Nanobody mutants against a folate-pathway pyrophosphokinase

How does a protein grip a surface where acidic, basic and greasy side chains lie close together? Covering a charged group means stripping away its water, a cost that must be repaid, while nonpolar patches call for a close fit in shape. That is the problem posed by our site on 2-amino-4-hydroxy-6-hydroxymethyldihydropteridine pyrophosphokinase from Prevotellaceae. Our binder is a nanobody of 120 residues, with three variable loops, CDR1 to CDR3.

The target sequence is: MADEKQIIIAIGSNYNPRHNLSHAEMILRKHFPNIIFSKPMHTTPIGIVSSDFINRIALCSTVKPLDMILKDIKQMEQTCGNTDRLRRQGIVVIDIDILKYGDKKMHIDDWQRPYIQQLLKEMNLI

The starting nanobody is: QVQLQESGGGLVQPGGSLRLSCAASGFTFSDYSMSWVRQAPGEGREWVSSIIPDGSKTFYAKSVKGRFTIARDNVKNTLYLLMDSLKSDDTAVYYCAKILKPALFHVDSWGQGTQVTVSS

A model of the two together, with the target as the first chain:
């Protein structure tokens, strides 16, 4: 039986974000051919730097187990140009993570954030 | 294994001060952004403050800016929160958080928390 899971992905960048989001989205489309992205949202940063972040969420599906998807995401971030040196300076080339895998919500405390709620409503996921 | 241990909480009167500490082990502390997050009874967790890995930039929620100061000691692997001019609204459990995904504010690990109670 197909064990396909719907997943919700969050992505964000505070460094050349139009370019770096576009690059990450291209890699995500190759990995998830049916992926659908929200409109980009400029967010006021919480926690790291005062510069504006651009965030998106995406909806796709997969037959891969969660642990394999998490490994793939780590490799995608590295391919996009994340380095330890940039991270130590507060520069986020790209962050990618899973908000939901099938029925399992990840990072449950993050779901209450206004930008997450707005993007989820935009995509009719709440 | 990542371990985060908060301390320094307590009972204090309005206008008082406290210094929270978070001892970190099991990871390279100086490579990660760190945050303080608090939770009042019956409410969700609220971000309070963050500091980047090298300590050169700090950020604060509007509710605490000008009253709280975040700091880190990358030699002692310790995160601090200096809280001044405390108000009853600051009553909460305060958690130290290791940040995994800064642009998404996704936390890797939490401490057990330390209770701060501000009452007259």
């Amino acid at each position: 039986m197909a064990d396909e899971k719907q997943i919700i992905i969050a992505i964000g960048s505070n460094y050349n974000p139009r370019h770096n989001l576009s690059h990450a989205e291209m890699i995500l489309r190759k990995h998830f051919p049916n992926i659908i992205f929200s409109k980009p949202m400029h967010t006021t940063p919480i926690g790291i730097v005062s510069s504006d972040f651009i965030n998106r969420i995406a909806l796709c599906s997969t037959v891969k187990p969660l642990d394999m998807i998490l490994k793939d995401i780590k490799q995608m971030e590295q391919t996009c140009g994340n380095t330890d040196r940039l991270r130590r300076q507060g520069i986020v080339v790209i962050d990618i993570d899973i908000l939901k895998y099938g029925d399992k919500k990840m990072h449950i405390d993050d779901w209450q954030r206004p930008y997450i709620q707005q993007l989820l409503k935009e995509m009719n996921l709440i | 294994q990542v371990q985060l241990q908060e301390s320094g909480g307590g009972l204090v009167q309005p206008g008082g001060s406290l210094r929270l500490s978070c001892a970190a082990s099991g990871f390279t502390f100086s490579d990660y952004s760190m945050s303080w997050v608090r939770q009042a009874p019956g409410e969700g967790r609220e971000w309070v403050s963050s500091i980047i890995p090298d300590g050169s930039k700090t950020f604060y929620a509007k509710s605490v800016k000008g009253r709280f100061t975040i700091a880190r000691d990358n030699v002692k692997n310790t995160l601090y929160l200096l809280m001044d001019s405390l108000k009853s609204d600051d009553t909460a459990v305060y958690y130290c958080a290791k940040i995994l995904k800064p642009a998404l504010f996704h936390v890797d690990s939490w401490g057990q928390g330390t209770q701060v109670t501000v009452s007259s």

Residues are numbered sequentially along each chain, without an antibody numbering scheme. Every structure here is computed, and every effect on binding is judged from the modelled interface rather than measured. Each mutant is built on the best design so far, which we call the baseline, and compared with it.

1. Do you think D54L, in CDR2, leaves the target bound more firmly than the starting design does? Yes, the prediction is a firmer hold. The binder's Asp54 only grazes target Arg88 and Gln89, whereas leucine rests against both, and its backbone forms a hydrogen bond with the backbone of Arg88. An acid might seem the natural neighbour for arginine, but arginine also has a hydrocarbon stem, which plausibly suits leucine. D54L joins the baseline.

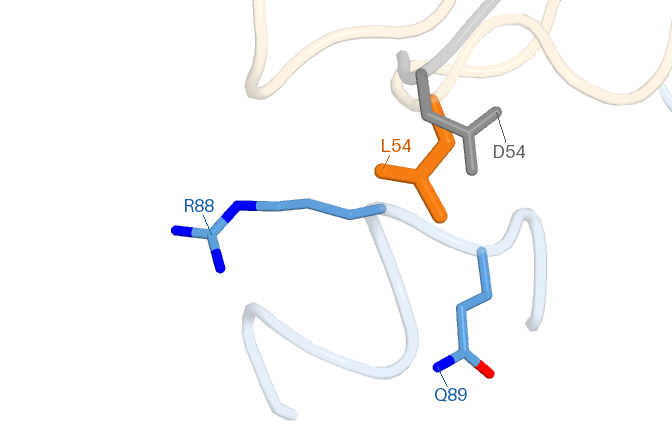
D54L beside target Arg88 and Gln89, with the old side chain in gray, the new one in orange and the target's residues in blue. These views use one predicted model apiece and draw its polar contacts as dashes; the text counts only contacts that most of the models share.

2. Does F105L, in CDR3, make the association less stable? No, its computed stability is about the same. Both side chains lie against target Ile46 and Arg113, and the backbone hydrogen bond to Arg113 persists. Leucine also reaches target Tyr115, to which the binder's Leu104 gains a backbone hydrogen bond, yet these additions bring no clear advantage. Either hydrophobic residue seems to serve, and the baseline keeps Phe105.

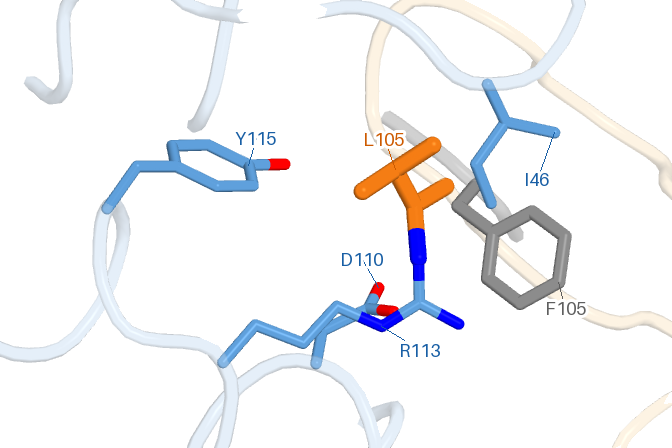
F105L with target Ile46, Asp110, Arg113 and Tyr115.

3. Does K101Y, also in CDR3, give better affinity than the baseline has? No, predicted affinity is far poorer. The binder's Lys101 forms a salt bridge with target Glu77, lies along Asp95 and Asp97, and donates a hydrogen bond to the backbone of Ile96. With tyrosine, the nanobody cannot be placed reliably on the target. A neutral, rigid ring is presumably a poor substitute for a flexible cation among these acids, so Lys101 stays.

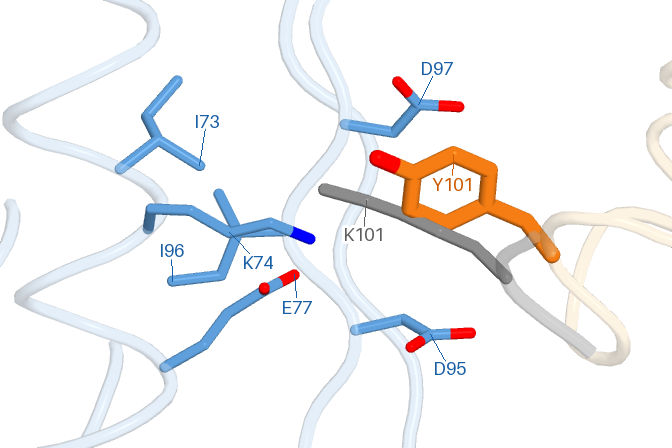
K101Y among target residues including Glu77, Asp95, Ile96 and Asp97.

4. Is it true that the CDR2 mutant L54S and the baseline bind about equally? It is false, as the mutant is predicted to bind worse. Serine preserves the main-chain hydrogen bond with target Arg88 but gives up leucine's contact with Arg88 and Gln89. This suggests that the hydrogen bond alone is not enough and that the larger nonpolar side chain contributes in its own right. We keep Leu54.

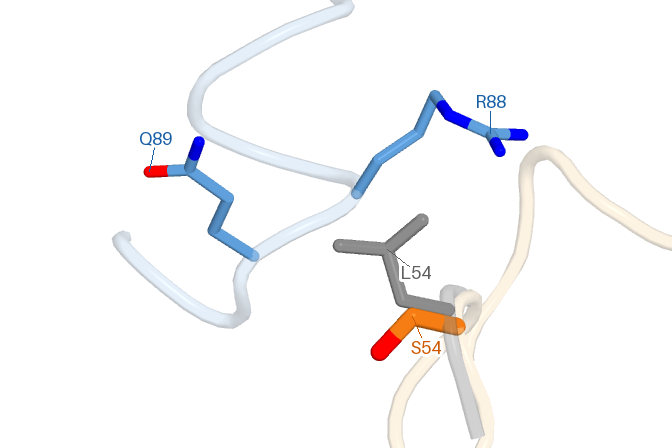
L54S next to target Arg88 and Gln89.

5. Would H106I, in CDR3, impair recognition of the target? No, recognition is expected to improve. The binder's His106 hydrogen-bonds to target Asp97 and His107, and isoleucine touches both without those bonds. Elsewhere, binder Val37 and Val107 now meet target Trp111, binder Leu104 switches its backbone hydrogen bond from target Arg113 to Tyr115, and binder Lys101 loses contact with target Asp97. Perhaps histidine's bonds scarcely repay the water they displace, though the wider adjustments may matter as much. H106I is carried forward.

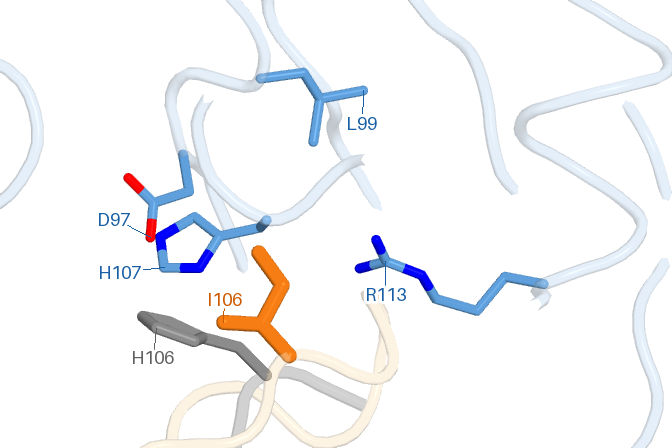
H106I with target Asp97, Leu99, His107 and Arg113.

6. What would you say of A103R in CDR3: is the target held more firmly? No, less firmly, by the prediction. The binder's Ala103 nestles among target Gly12, Phe53, Val92 and Asp95, with backbone hydrogen bonds to Asn55 and Asp95. Arginine makes salt bridges to target Asp95 and Asp97, but the nanobody shifts. Its Lys101 gains a salt bridge to Asp95 while losing the bond to target Ile96, and its Val37 leaves target Trp111. Accommodating the long side chain apparently costs more than the new charge pairs return. Ala103 remains.

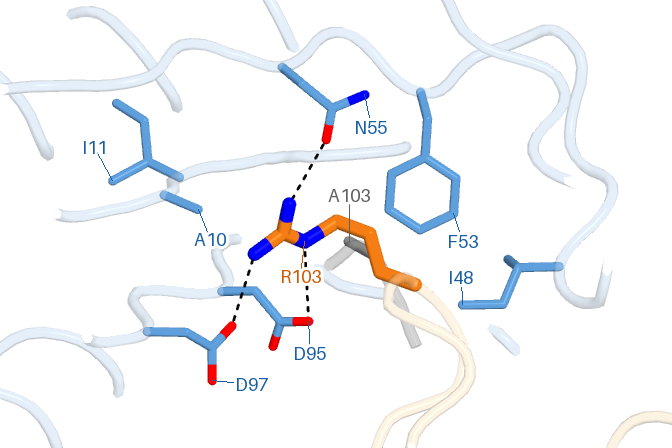
A103R among target residues including Ile11, Phe53, Asn55, Asp95 and Asp97.

7. Do S33R in CDR1 and I51R in CDR2, made together, destabilize the association? No, the modelled association becomes more stable. The binder's Ser33 has no lasting partner on the target, while Arg33 leans against target Phe53, the kind of aromatic surface that often suits arginine. Binder Ile51 only brushes target Gly47, and Arg51 makes no consistent contact. Binder Lys101 regains target Asp97, although binder Ile52 and Leu54 lose target Gln89, and binder Ala103 loses target Val92. The new aromatic contact is a tempting explanation, but we cannot divide the credit. Both mutations enter the baseline.

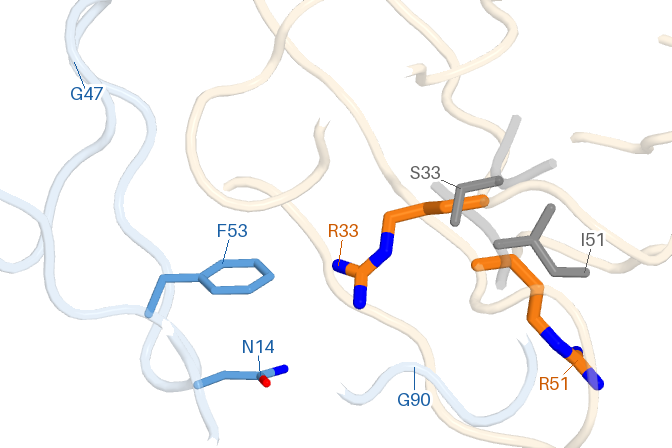
S33R and I51R with target Asn14, Gly47, Phe53 and Gly90.

8. Suppose we combine L54D in CDR2 with A103G in CDR3: do mutant and baseline bind about equally? They do not; predicted binding is far worse. In the baseline, Leu54 lies against target Arg88, and Ala103 against target Gly12, Phe53 and Asp95. The mutant yields no trustworthy arrangement of the complex, so we have no new contacts to read. Both mutations remove nonpolar surface, a plausible cause, but this pair alone cannot tell us which matters more. Neither is kept.

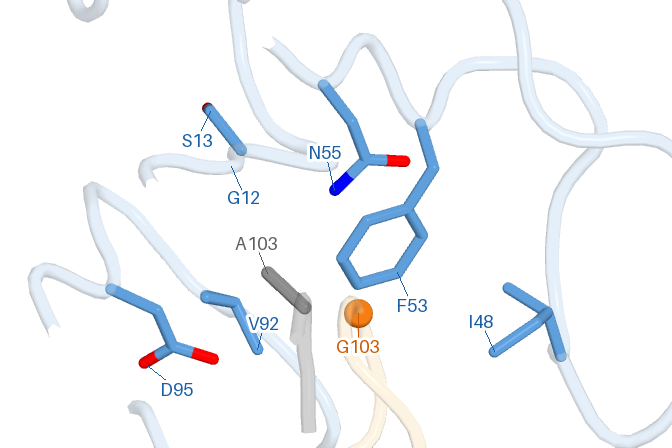
A103G with target residues including Gly12, Phe53, Asn55 and Asp95.

9. Is it fair to say that Y32N, in CDR1, would impair recognition? Yes, computed recognition suffers severely. The binder's Tyr32 makes only glancing contact with target Arg87, and asparagine finds no regular partner. Over in CDR3, Lys101 loses a salt bridge that it makes with target Asp97 in the baseline, while Leu104 gains a backbone hydrogen bond to target Arg113. The local contacts do not explain so large an effect; the ring may help support the binder's own loops. Tyr32 stays.

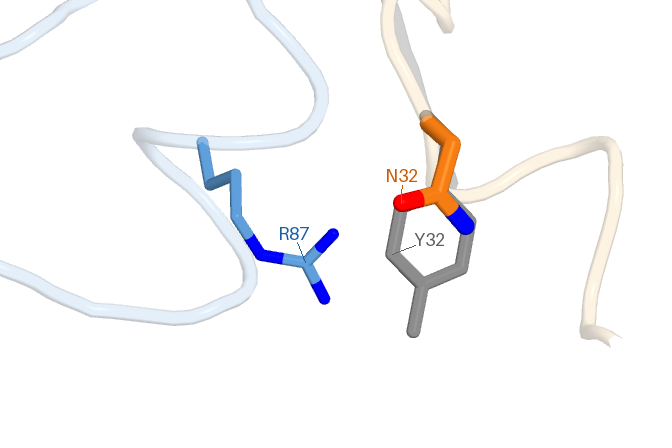
Y32N near target Arg87.

10. I wonder what you expect of P102G with L104P, both in CDR3: a firmer hold on the target? No, the predicted hold is far weaker. The binder's Pro102 sits against target Phe53 and Val92, and its Leu104 covers strand residues Ala10, Ile11, Asp95, Ile96 and Asp97 of the target. No dependable binding geometry emerges for the mutant. Loosening the backbone at one position and constraining it at another could distort the loop, though we cannot separate the two effects. The baseline is unchanged.

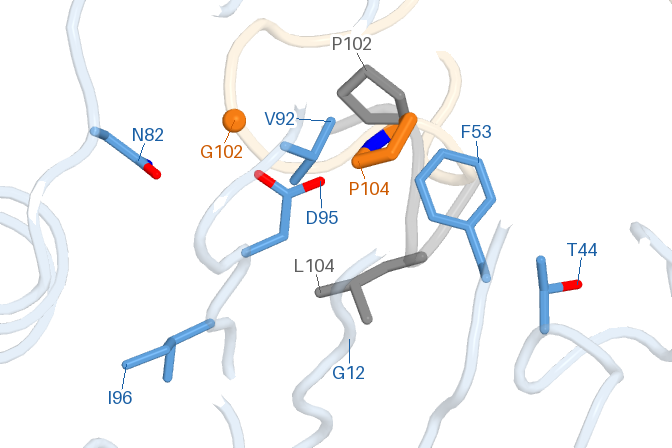
P102G and L104P laid onto the baseline's pose, with target residues including Phe53, Val92, Asp95 and Ile96.

11. Does L104K give the nanobody better affinity? No, its expected affinity is much poorer. With target Asp95 and Asp97 nearby, a cation might look attractive, but the binder's Leu104 also touches target Ala10, Ile11 and Ile96. The lysine mutant settles into no convincing position. A reasonable inference is that this spot needs a branched hydrocarbon and penalizes a buried charge, so we retain Leu104.

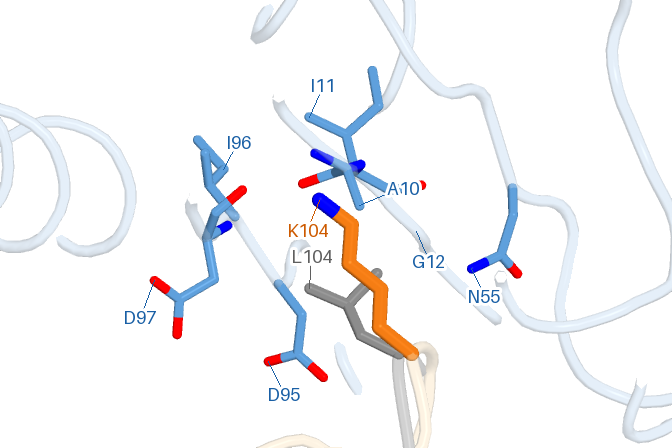
L104K laid onto the baseline's pose, with target residues including Ala10, Ile11, Asp95, Ile96 and Asp97.

12. True or false: with A103G alone, the nanobody binds about as well as the baseline? False, it is computed to bind far worse. Glycine keeps the backbone hydrogen bonds to target Asn55 and Asp95 but loses alanine's snug fit against Gly12, Phe53 and Asp95. Binder Lys101 also loses its salt bridge to target Asp97. This mutation could therefore account for much of the loss in mutant 8. Since arginine also falls short, the position seems to need a small side chain that fills the space without crowding it. We keep Ala103.

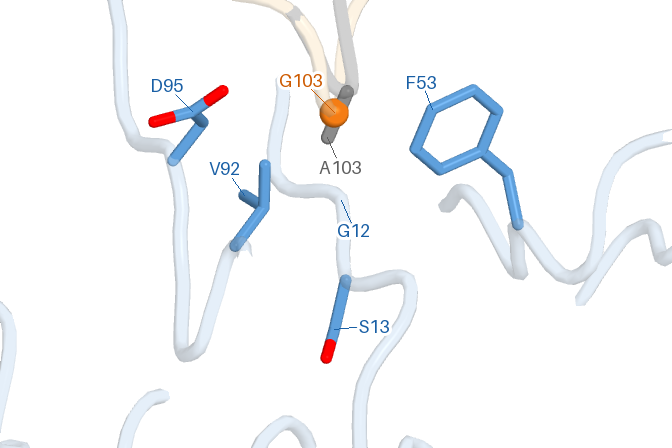
A103G with target Gly12, Ser13, Phe53, Val92 and Asp95.

13. Does K101N make the complex less stable? Yes, far less stable in the prediction. In this baseline, Lys101 pairs with both Glu77 and Asp97 of the target, touches Asp95 and hydrogen-bonds to the backbone of Ile96. With asparagine, the nanobody's placement becomes uncertain. Asparagine is polar but short and uncharged, and its result, taken with tyrosine's, suggests that this position depends on positive charge and reach. Lys101 is retained.

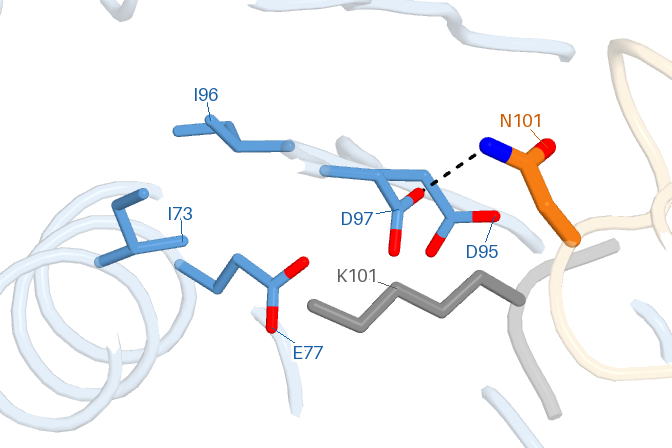
K101N with target Ile73, Glu77, Asp95, Ile96 and Asp97.

14. Does I106R improve on the baseline's affinity? No, modelled affinity is poorer. The binder's Ile106 rests against target Asp97 and His107. Arginine forms a salt bridge with the first and a hydrogen bond with the second, but binder Lys101 loses its own bridge to Asp97, so the two cations may be competing. Both histidine and arginine offer polar bonds here and both trail isoleucine, which points to a preference for nonpolar contact. Ile106 stays.

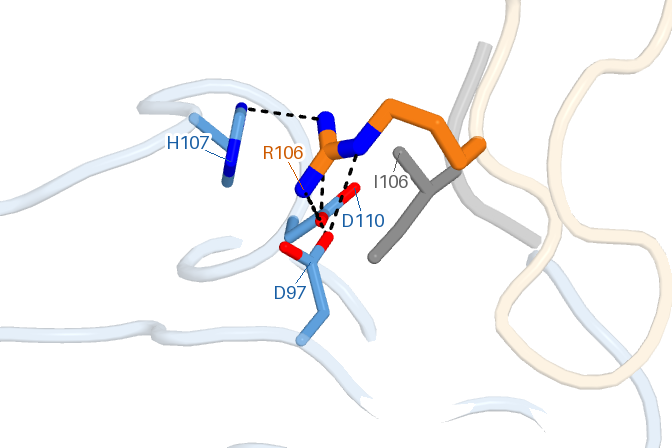
I106R beside target Asp97, His107 and Asp110.

15. Would you accept that F59G, in CDR2, leaves binding about equal to the baseline's? The prediction says otherwise: binding is far worse. The binder's Phe59, which meets target Gly47, Ile48 and Val49 in the starting design, lies against target Asp52 in this baseline. Glycine maintains no contact with the target. Binder Val107 gains a backbone hydrogen bond to target Asp110, but binder Lys101 loses its bridge to target Asp97. Removing the ring probably sacrifices both contact surface and local rigidity. We keep Phe59.

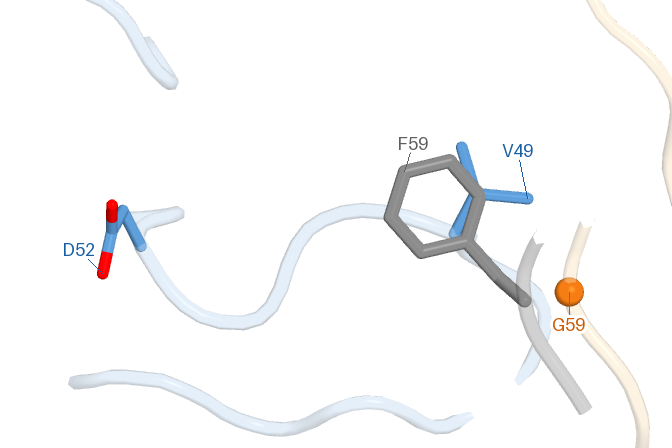
F59G near target Val49 and Asp52.

16. Would D31Q, in CDR1, impair recognition of the target? Yes, it is predicted to impair it greatly. The binder's Asp31 makes a backbone hydrogen bond to target Arg87 and a salt bridge with Arg88. Glutamine preserves the hydrogen bond, but its neutral amide cannot form the charge pair, and that is the likeliest reason for the loss. Asp31 remains.

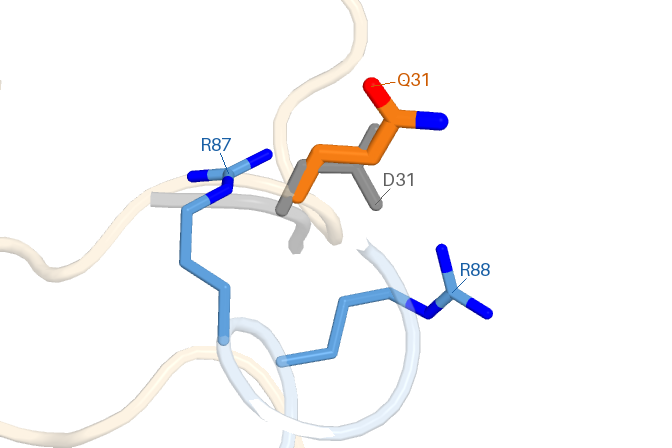
D31Q beside target Arg87 and Arg88.

The best design overall is mutant 7, which carries S33R, I51R, D54L and H106I. It is predicted to bind far better than the starting nanobody, and its interface is modelled with confidence.

Its sequence is: QVQLQESGGGLVQPGGSLRLSCAASGFTFSDYRMSWVRQAPGEGREWVSSRIPLGSKTFYAKSVKGRFTIARDNVKNTLYLLMDSLKSDDTAVYYCAKILKPALFIVDSWGQGTQVTVSS

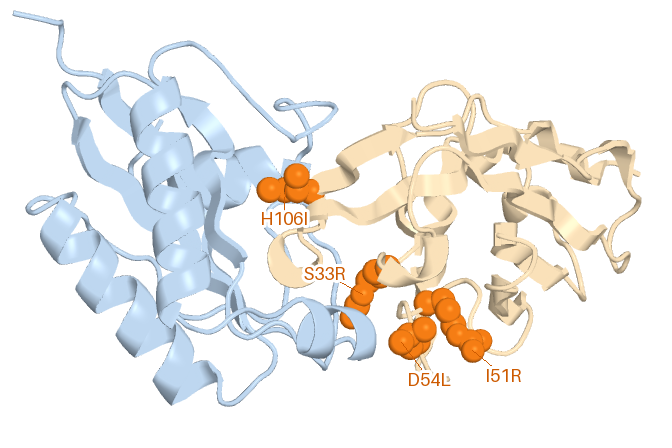
The whole final complex, with the target in pale blue, the binder in pale orange and the side chains that differ from the start as orange spheres.

So what does this target want from a binder? The predictions favor a CDR3 fitted closely against the target's strands. That means a long cation, Lys101, reaching target Glu77 and Asp97; a small methyl group, Ala103, beside target Gly12 and Phe53; and branched hydrocarbons at binder positions 104 and 106. Pro102 is worth preserving, though it is changed only as part of a pair, while position 105 accepts phenylalanine or leucine.

Outside CDR3, they favor an acid at binder position 31 and leucine at 54, which meet target Arg88 through charge and close contact respectively. The binder's aromatic Tyr32 and Phe59 are best kept, even though Tyr32 hardly reaches the target, and its Arg33 and Arg51 are supported only as a pair.

The predictions argue against neutralizing binder positions 31 or 101, cutting 59 or 103 down to glycine, and putting a short polar residue at 54. They also discourage adding a cation at 103, 104 or 106 merely because target acids lie nearby: at those positions they favor a nonpolar side chain that fits.